Q: The target is an ACT domain-containing protein from Pseudomonadota: MTATLVVALEVARALHAGDPASQLLRTIRDAGAQLYPMPAFAPGEPGERTFLIEAPPGSEAALCAKLLRMRGVEACYVKPQDAPP

The starting nanobody, numbered sequentially, is: QVQLQESGGGLVQAGGSLRLSCAASGSISSRHMMGWYRQAPGKEREFVAAIMRRETINYADSVKGRFTISRDNAKNTVYLQMNSLKPEDTAVYYCAVIPPIWGNGAYWGQGTQVTVSS

Predicted starting complex, target first:
Amino acid sequence: MTATLVVALEVARALHAGDPASQLLRTIRDAGAQLYPMPAFAPGEPGERTFLIEAPPGSEAALCAKLLRMRGVEACYVKPQDAPP
Amino acid sequence: QVQLQESGGGLVQAGGSLRLSCAASGSISSRHMMGWYRQAPGKEREFVAAIMRRETINYADSVKGRFTISRDNAKNTVYLQMNSLKPEDTAVYYCAVIPPIWGNGAYWGQGTQVTVSS
Repeated sequence: MTATLVVALEVARALHAGDPASQLLRTIRDAGAQLYPMPAFAPGEPGERTFLIEAPPGSEAALCAKLLRMRGVEACYVKPQDAPP
Repeated sequence: QVQLQESGGGLVQAGGSLRLSCAASGSISSRHMMGWYRQAPGKEREFVAAIMRRETINYADSVKGRFTISRDNAKNTVYLQMNSLKPEDTAVYYCAVIPPIWGNGAYWGQGTQVTVSS
């Protein structure tokens, strides 16, 4: 499963830039997770506020709960990955 | 610093199948997201499928149940098995490699033409 993260515009710009001071990025990395631009939107759009998180299996909901308490996080929810045919 | 080489495109009748391949060379790891996008003439590039590690896959609604994405991390290669092809699948298909932590843009292949005739 993956998590979908939606953030405020200024936070999105910092994430796209890879800002090392970003507490949000550090929290995601400390959880053993990876952050990606949402693949359904064109990659490399610096104003895109939606991201995909790949976290260790079973940890997605806990990570989302933690992220939702952080400044600039507007949504975080767990989404099942698409099944192979 | 990442080079992408696509193959497997061609002309096929509706209902047929094709398998696209995209080999990546250079600085890439299993944590890079790999995916396929497509662009028909006069239209914007659209998402088709993406795979992170083997356990995380996303498809566009228009291809679910017909297309299967997979990757071979030892070969740094992503595949797109396209079944039950329709004329509306006609497009140039592009491979993309997207790093997990942002600071660099996505890497794109040159594209491979897929044409589905009626």

Every structure and binding outcome here is computed, not measured.

The binder's Asn58, in CDR2, only grazes the target's Leu52 and Asp82. Does N58K push predicted affinity up or down?

A: Up. Lysine grazes the same residues, so the contacts don't explain the gain. This design becomes the parent.

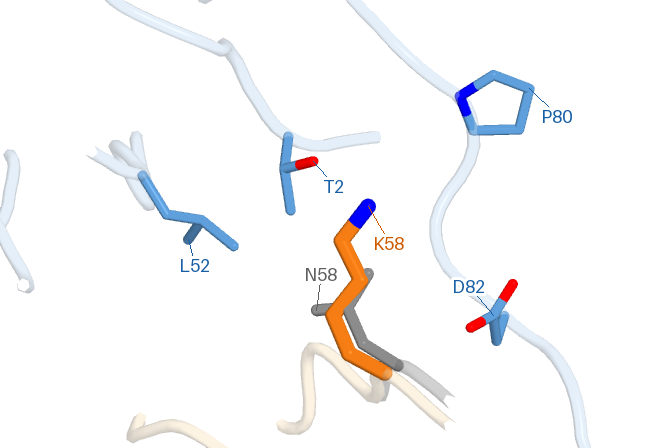
N58K near the target's Leu52 and Asp82, with the old side chain gray, the new one orange and target residues blue. Dashes in these pictures mark polar contacts in a single prediction; the description keeps to bonds found in a majority of the models.

Q: In CDR1, the binder's Arg31 rests against the target's Gln34, and its backbone hydrogen-bonds to Tyr36. Is R31V predicted to bind more tightly than the parent?

A: No, less tightly. Valine keeps both contacts, leaving the cause unclear, though this spot may prefer a long, polar side chain.

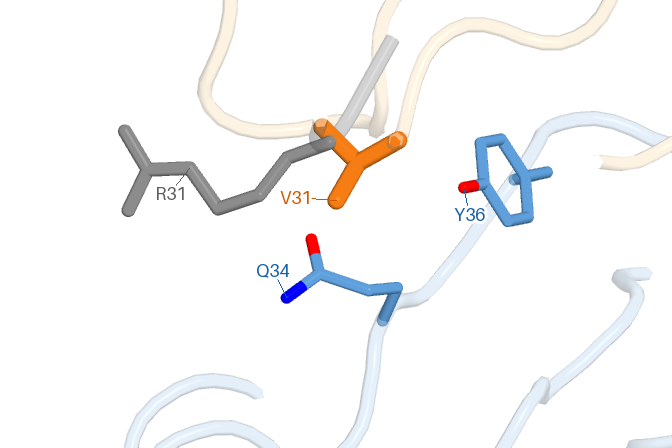
R31V beside the target's Gln34 and Tyr36.

Q: Does K58L, replacing the lysine that skims the target's Leu52 and Asp82, make the modelled association less stable?

A: No, stability is about the same. Leucine packs against the target's Pro39 and Leu52, while the binder's Ala50 loses Pro39, perhaps an even trade. Lys58 stays.

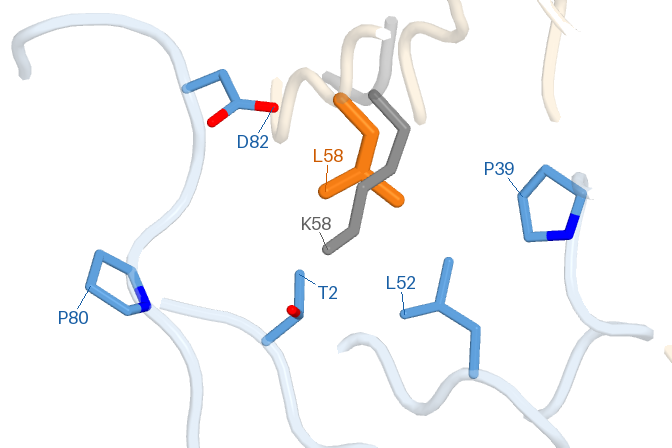
K58L with the target's Pro39, Leu52 and Asp82.

Q: Briefly: K58R, at that same lightly touching lysine, and predicted binding?

A: No real effect. Arginine hydrogen-bonds to the target's Thr2 but sits near the like-charged Lys79, which may cancel the benefit.

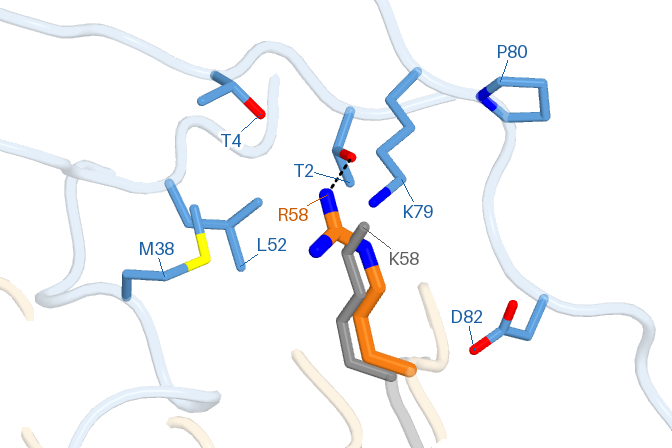
K58R with the target's Thr2, Leu52 and Lys79.

Q: The binder's Trp102, in CDR3, just brushes the target's Gly18. Which way does W102D move predicted affinity?

A: Up. Aspartate forms a salt bridge with the target's Arg29, probably a better use of the position than a bulky ring with little to touch. The binder's Arg31 also gains a hydrogen bond to the target's Gln34. This is the new parent.

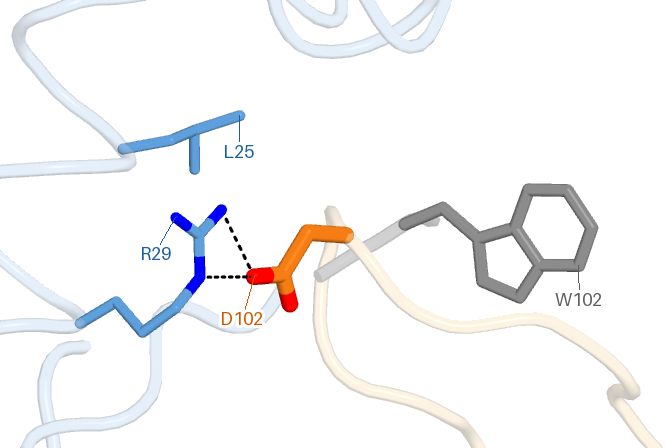
W102D by the target's Leu25 and Arg29, with the old binder laid onto the new pose.

Q: The binder's Ile101 nestles among the target's Leu15, Leu35, Tyr36, Pro37 and Phe51, with a backbone-to-backbone hydrogen bond to Leu35. Does I101T bind more tightly in the model?

A: No, much less tightly. Threonine keeps that bond but loses Leu15, and the neighboring Asp102 loses its salt bridge. A hydroxyl probably suits this greasy patch poorly.

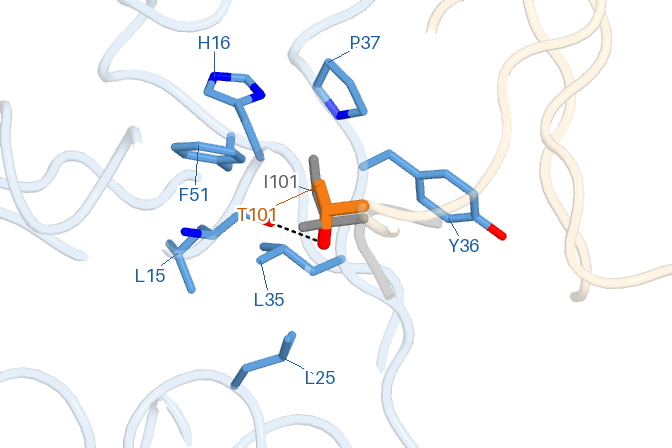
I101T among the target's Leu15, Leu35, Tyr36, Pro37 and Phe51.

Q: The parent's Arg31 now hydrogen-bonds to the target's Gln34 as well as Tyr36. Does R31K make the predicted complex less stable?

A: No, it is about as stable. Lysine keeps the Gln34 packing and the backbone bond to Tyr36, losing only the bond to Gln34. Given valine's result, length or positive charge may matter more than that bond. Arg31 stays.

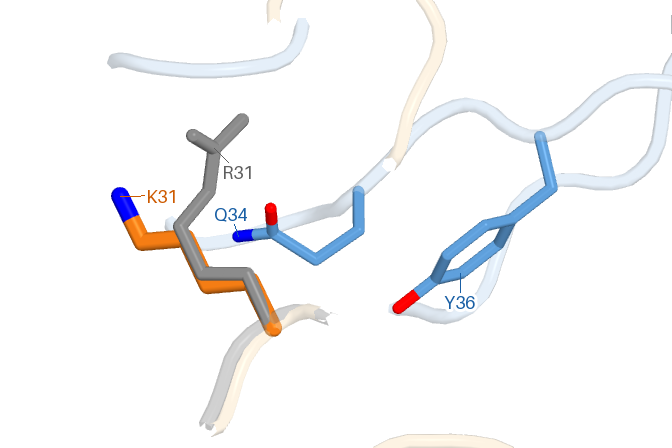
R31K beside the target's Gln34 and Tyr36.

Q: Back to Ile101, in the target's hydrophobic patch around Leu15, Leu35 and Phe51. Briefly: I101V and predicted binding?

A: Essentially no effect, so isoleucine stays. Valine swaps the target's Leu15 for Leu25 and keeps the rest. Being threonine's size, it suggests that polarity caused the earlier loss.

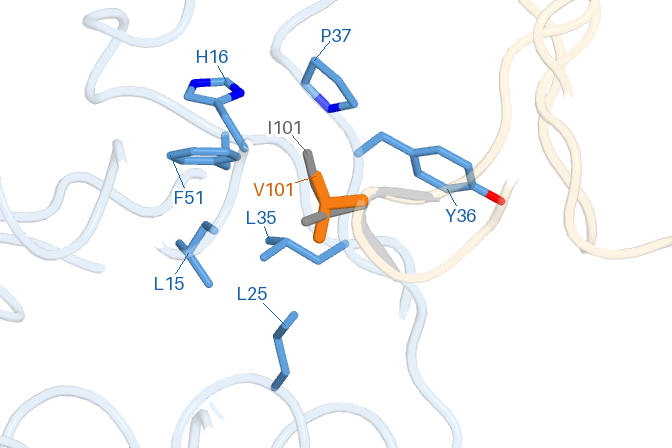
I101V among the target's Leu15, Leu25, Leu35 and Phe51.

Q: The binder's Met52, in CDR2, lies across the target's Tyr36, Leu52 and Glu54. Would you expect M52H to raise or lower affinity?

A: Lower it, the prediction says. Histidine retains only Glu54, and the binder's Arg53 loses its backbone bond to that glutamate. A rigid, polar ring probably cannot follow this strand surface as methionine does.

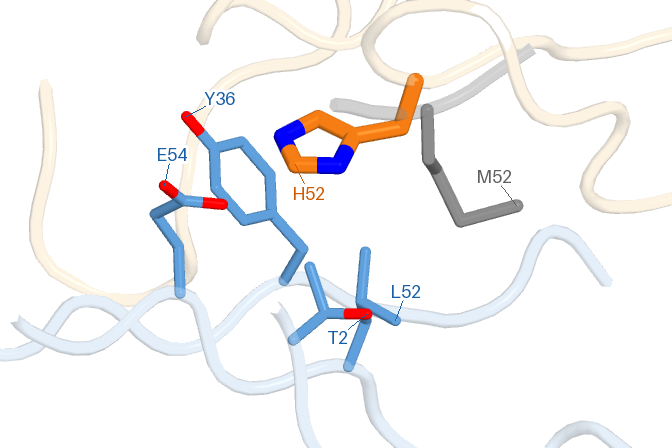
M52H with the target's Tyr36, Leu52 and Glu54, the old binder laid onto the new pose.

Q: The binder's Arg54 hydrogen-bonds to the backbone of the target's Gly32, packs against Glu54 and Pro56, and bonds to Glu54 through its own backbone. Is R54N computed to bind more tightly?

A: No, far less tightly. Asparagine holds only Glu54. The binder's Arg53 picks up Gly32 and a salt bridge to Glu54, but Thr56 loses its grip on that glutamate. The rearrangement of the loop's contacts may be what costs.

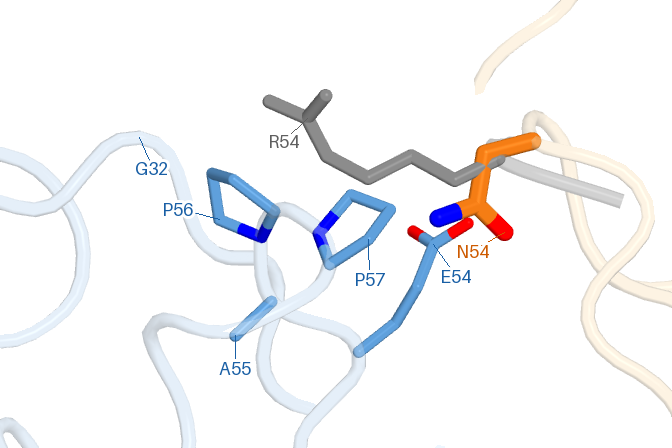
R54N near the target's Gly32, Glu54 and Pro56.

Q: The binder's Pro100, in CDR3, sits against the target's Tyr36. Does P100W destabilize the modelled association?

A: Yes, greatly. Tryptophan loses Tyr36 and hardly reaches Gln34 and Leu35. The compact proline probably both fits the tyrosine and shapes the loop.

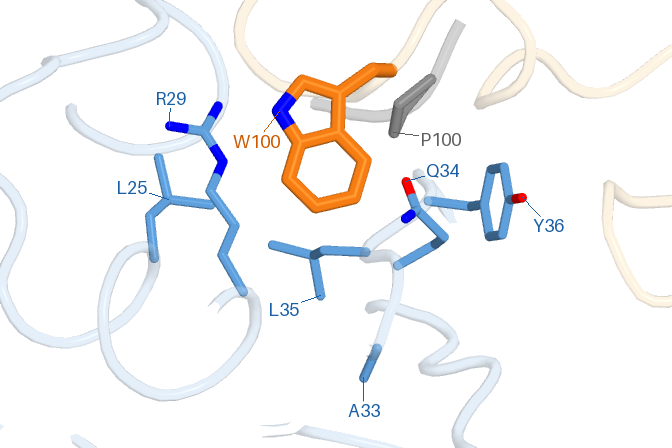
P100W near the target's Gln34, Leu35 and Tyr36.

Q: The parent's Ile98 has only glancing contact with the target's Tyr36 and Pro37. Briefly: I98A and predicted binding?

A: Impairs it severely. The prediction finds no dependable placement for the binder, so new contacts can't be read. Isoleucine's bulk might support CDR3, but that is conjecture.

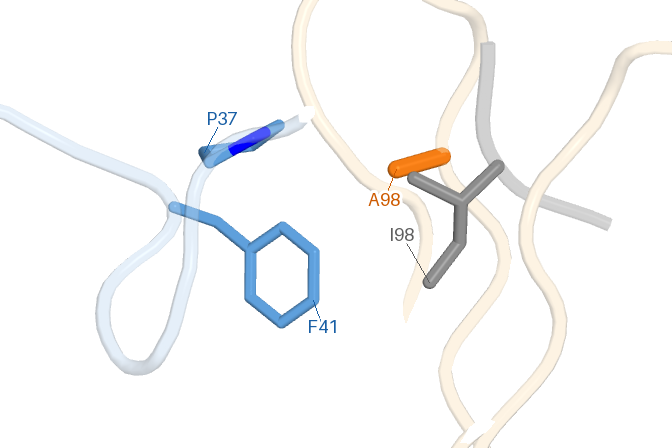
I98A near the target's Pro37 and Phe41.

Q: Returning to the binder's Arg54, against the target's Gly32, Glu54 and Pro56, does R54S send predicted affinity up or down?

A: Down. Serine hydrogen-bonds to Glu54, but the binder's Arg53 and Thr56 lose their backbone bonds to it. Again, a short polar side chain seems to disturb its neighbors.

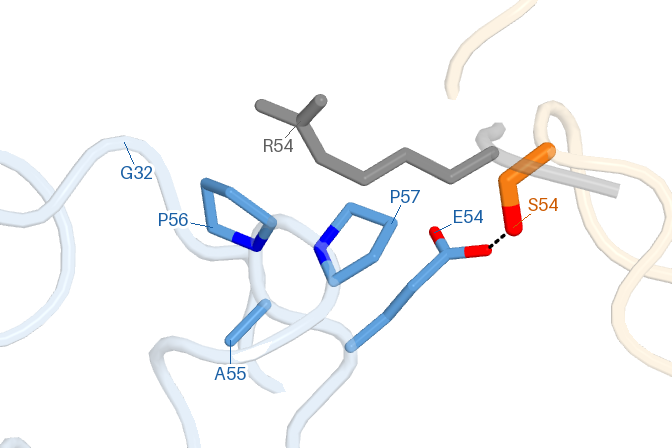
R54S near the target's Gly32, Glu54 and Pro56.

Q: The binder's Glu55 scarcely meets the target's Glu54 and Gln81. Is E55Y expected to bind more tightly than the parent?

A: No, about as tightly. Tyrosine is equally detached, so this position probably contributes little. Glu55 stays.

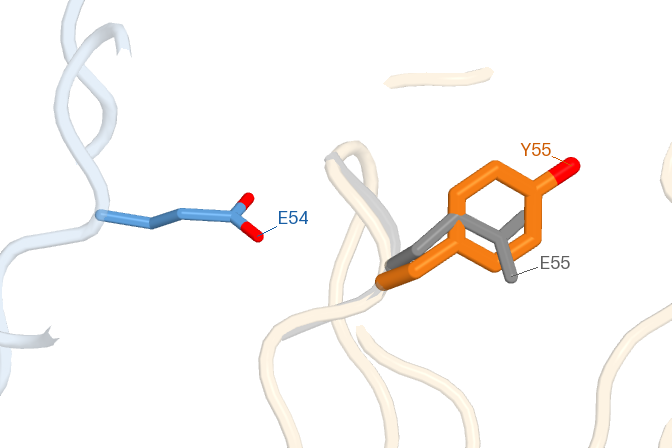
E55Y near the target's Glu54.

Q: R54G removes the binder side chain that reaches the target's Gly32 and Pro56. Does the predicted association become less stable?

A: No, stability is about the same, although glycine makes no lasting target contact. New packing elsewhere, including the binder's Met33 on the target's Leu52, may compensate. So arginine's contacts seem dispensable, and their loss alone can't explain asparagine and serine. The parent keeps Arg54.

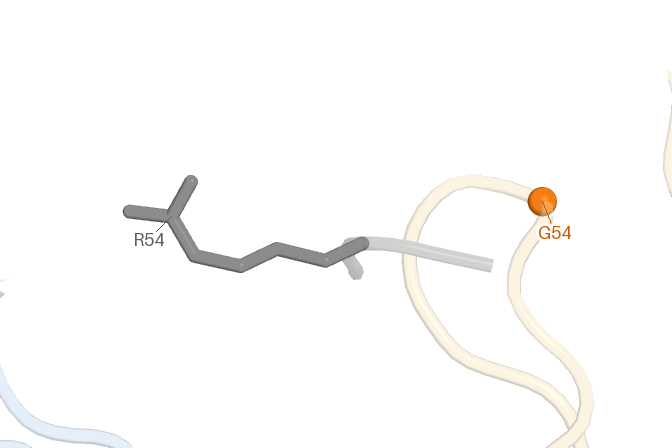
R54G, with the old binder laid onto the new pose and no target residue close enough to draw.

Q: The binder's Pro99 lightly touches the target's Tyr36 and Pro37. Briefly: P99G and predicted binding?

A: Impairs it. Glycine touches the same pair just as lightly, so contacts offer no explanation. Added flexibility in CDR3 is a plausible cause.

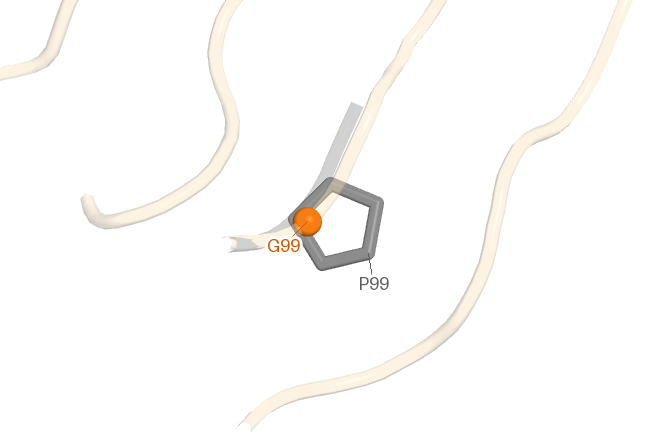
P99G, with no target residue close enough to draw.

Q: What about I101M, replacing the isoleucine that contacts the target's Leu15, Leu35, Tyr36, Pro37 and Phe51? Does predicted affinity rise or fall?

A: It rises. Methionine keeps all those contacts and adds the target's His16, while the binder's Asp102 now also packs against the target's Leu25. A longer, flexible, nonpolar side chain probably fills the patch more fully. This replacement is kept.

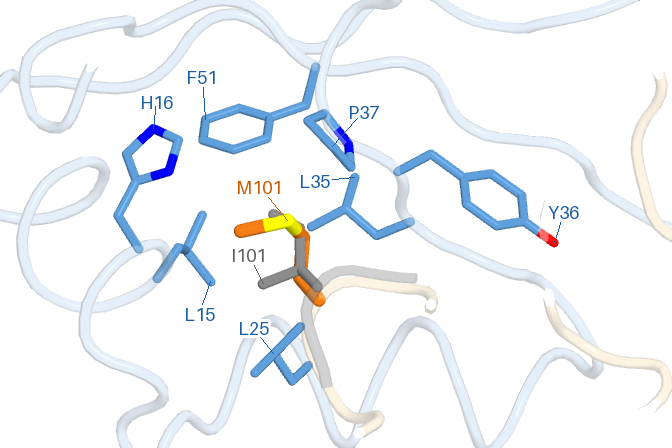
I101M among the target's Leu15, His16, Leu35, Tyr36, Pro37 and Phe51.

Q: Which design is best overall?

A: The one combining N58K, W102D and I101M. It is predicted to bind far better than the start, with moderate confidence in the modelled interface.

Its sequence is: QVQLQESGGGLVQAGGSLRLSCAASGSISSRHMMGWYRQAPGKEREFVAAIMRRETIKYADSVKGRFTISRDNAKNTVYLQMNSLKPEDTAVYYCAVIPPMDGNGAYWGQGTQVTVSS

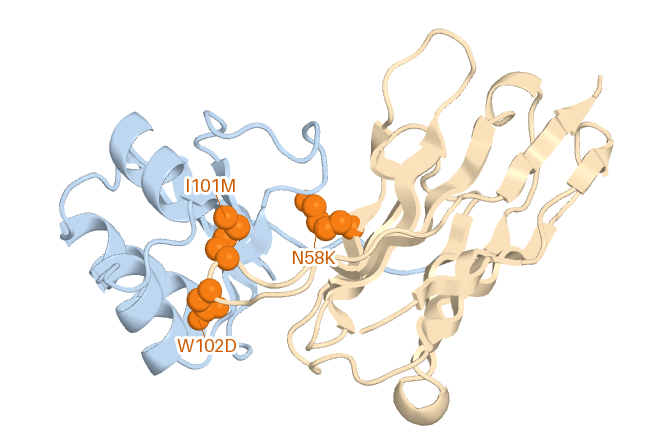
The final complex, target pale blue and binder pale orange, with side chains that differ from the start as orange spheres.

Q: What does this target want from a binder?

A: The predictions favor a nonpolar residue at binder position 101, methionine best among those tried, covering the target's patch around Leu15, Leu35 and Phe51. Beside it they favor aspartate at 102, paired with the target's Arg29. They also favor keeping Ile98, Pro99 and Pro100, which probably shape CDR3 against the target's Tyr36 and Pro37.

Elsewhere on the binder, they favor methionine at 52, arginine or lysine at 31, and lysine, arginine or leucine over asparagine at 58. Position 54 accepts arginine or glycine, and 55 glutamate or tyrosine. The binder's Thr56 bonds to the target's Glu54, Tyr37 and Phe47 meet its Pro39, and Ile57, Tyr59 and Lys64 hold its Asp82, though no replacement tests these.

The predictions argue against a polar residue like threonine at 101, tryptophan at 100, glycine at 99, alanine at 98, histidine at 52, valine at 31, and asparagine or serine at 54.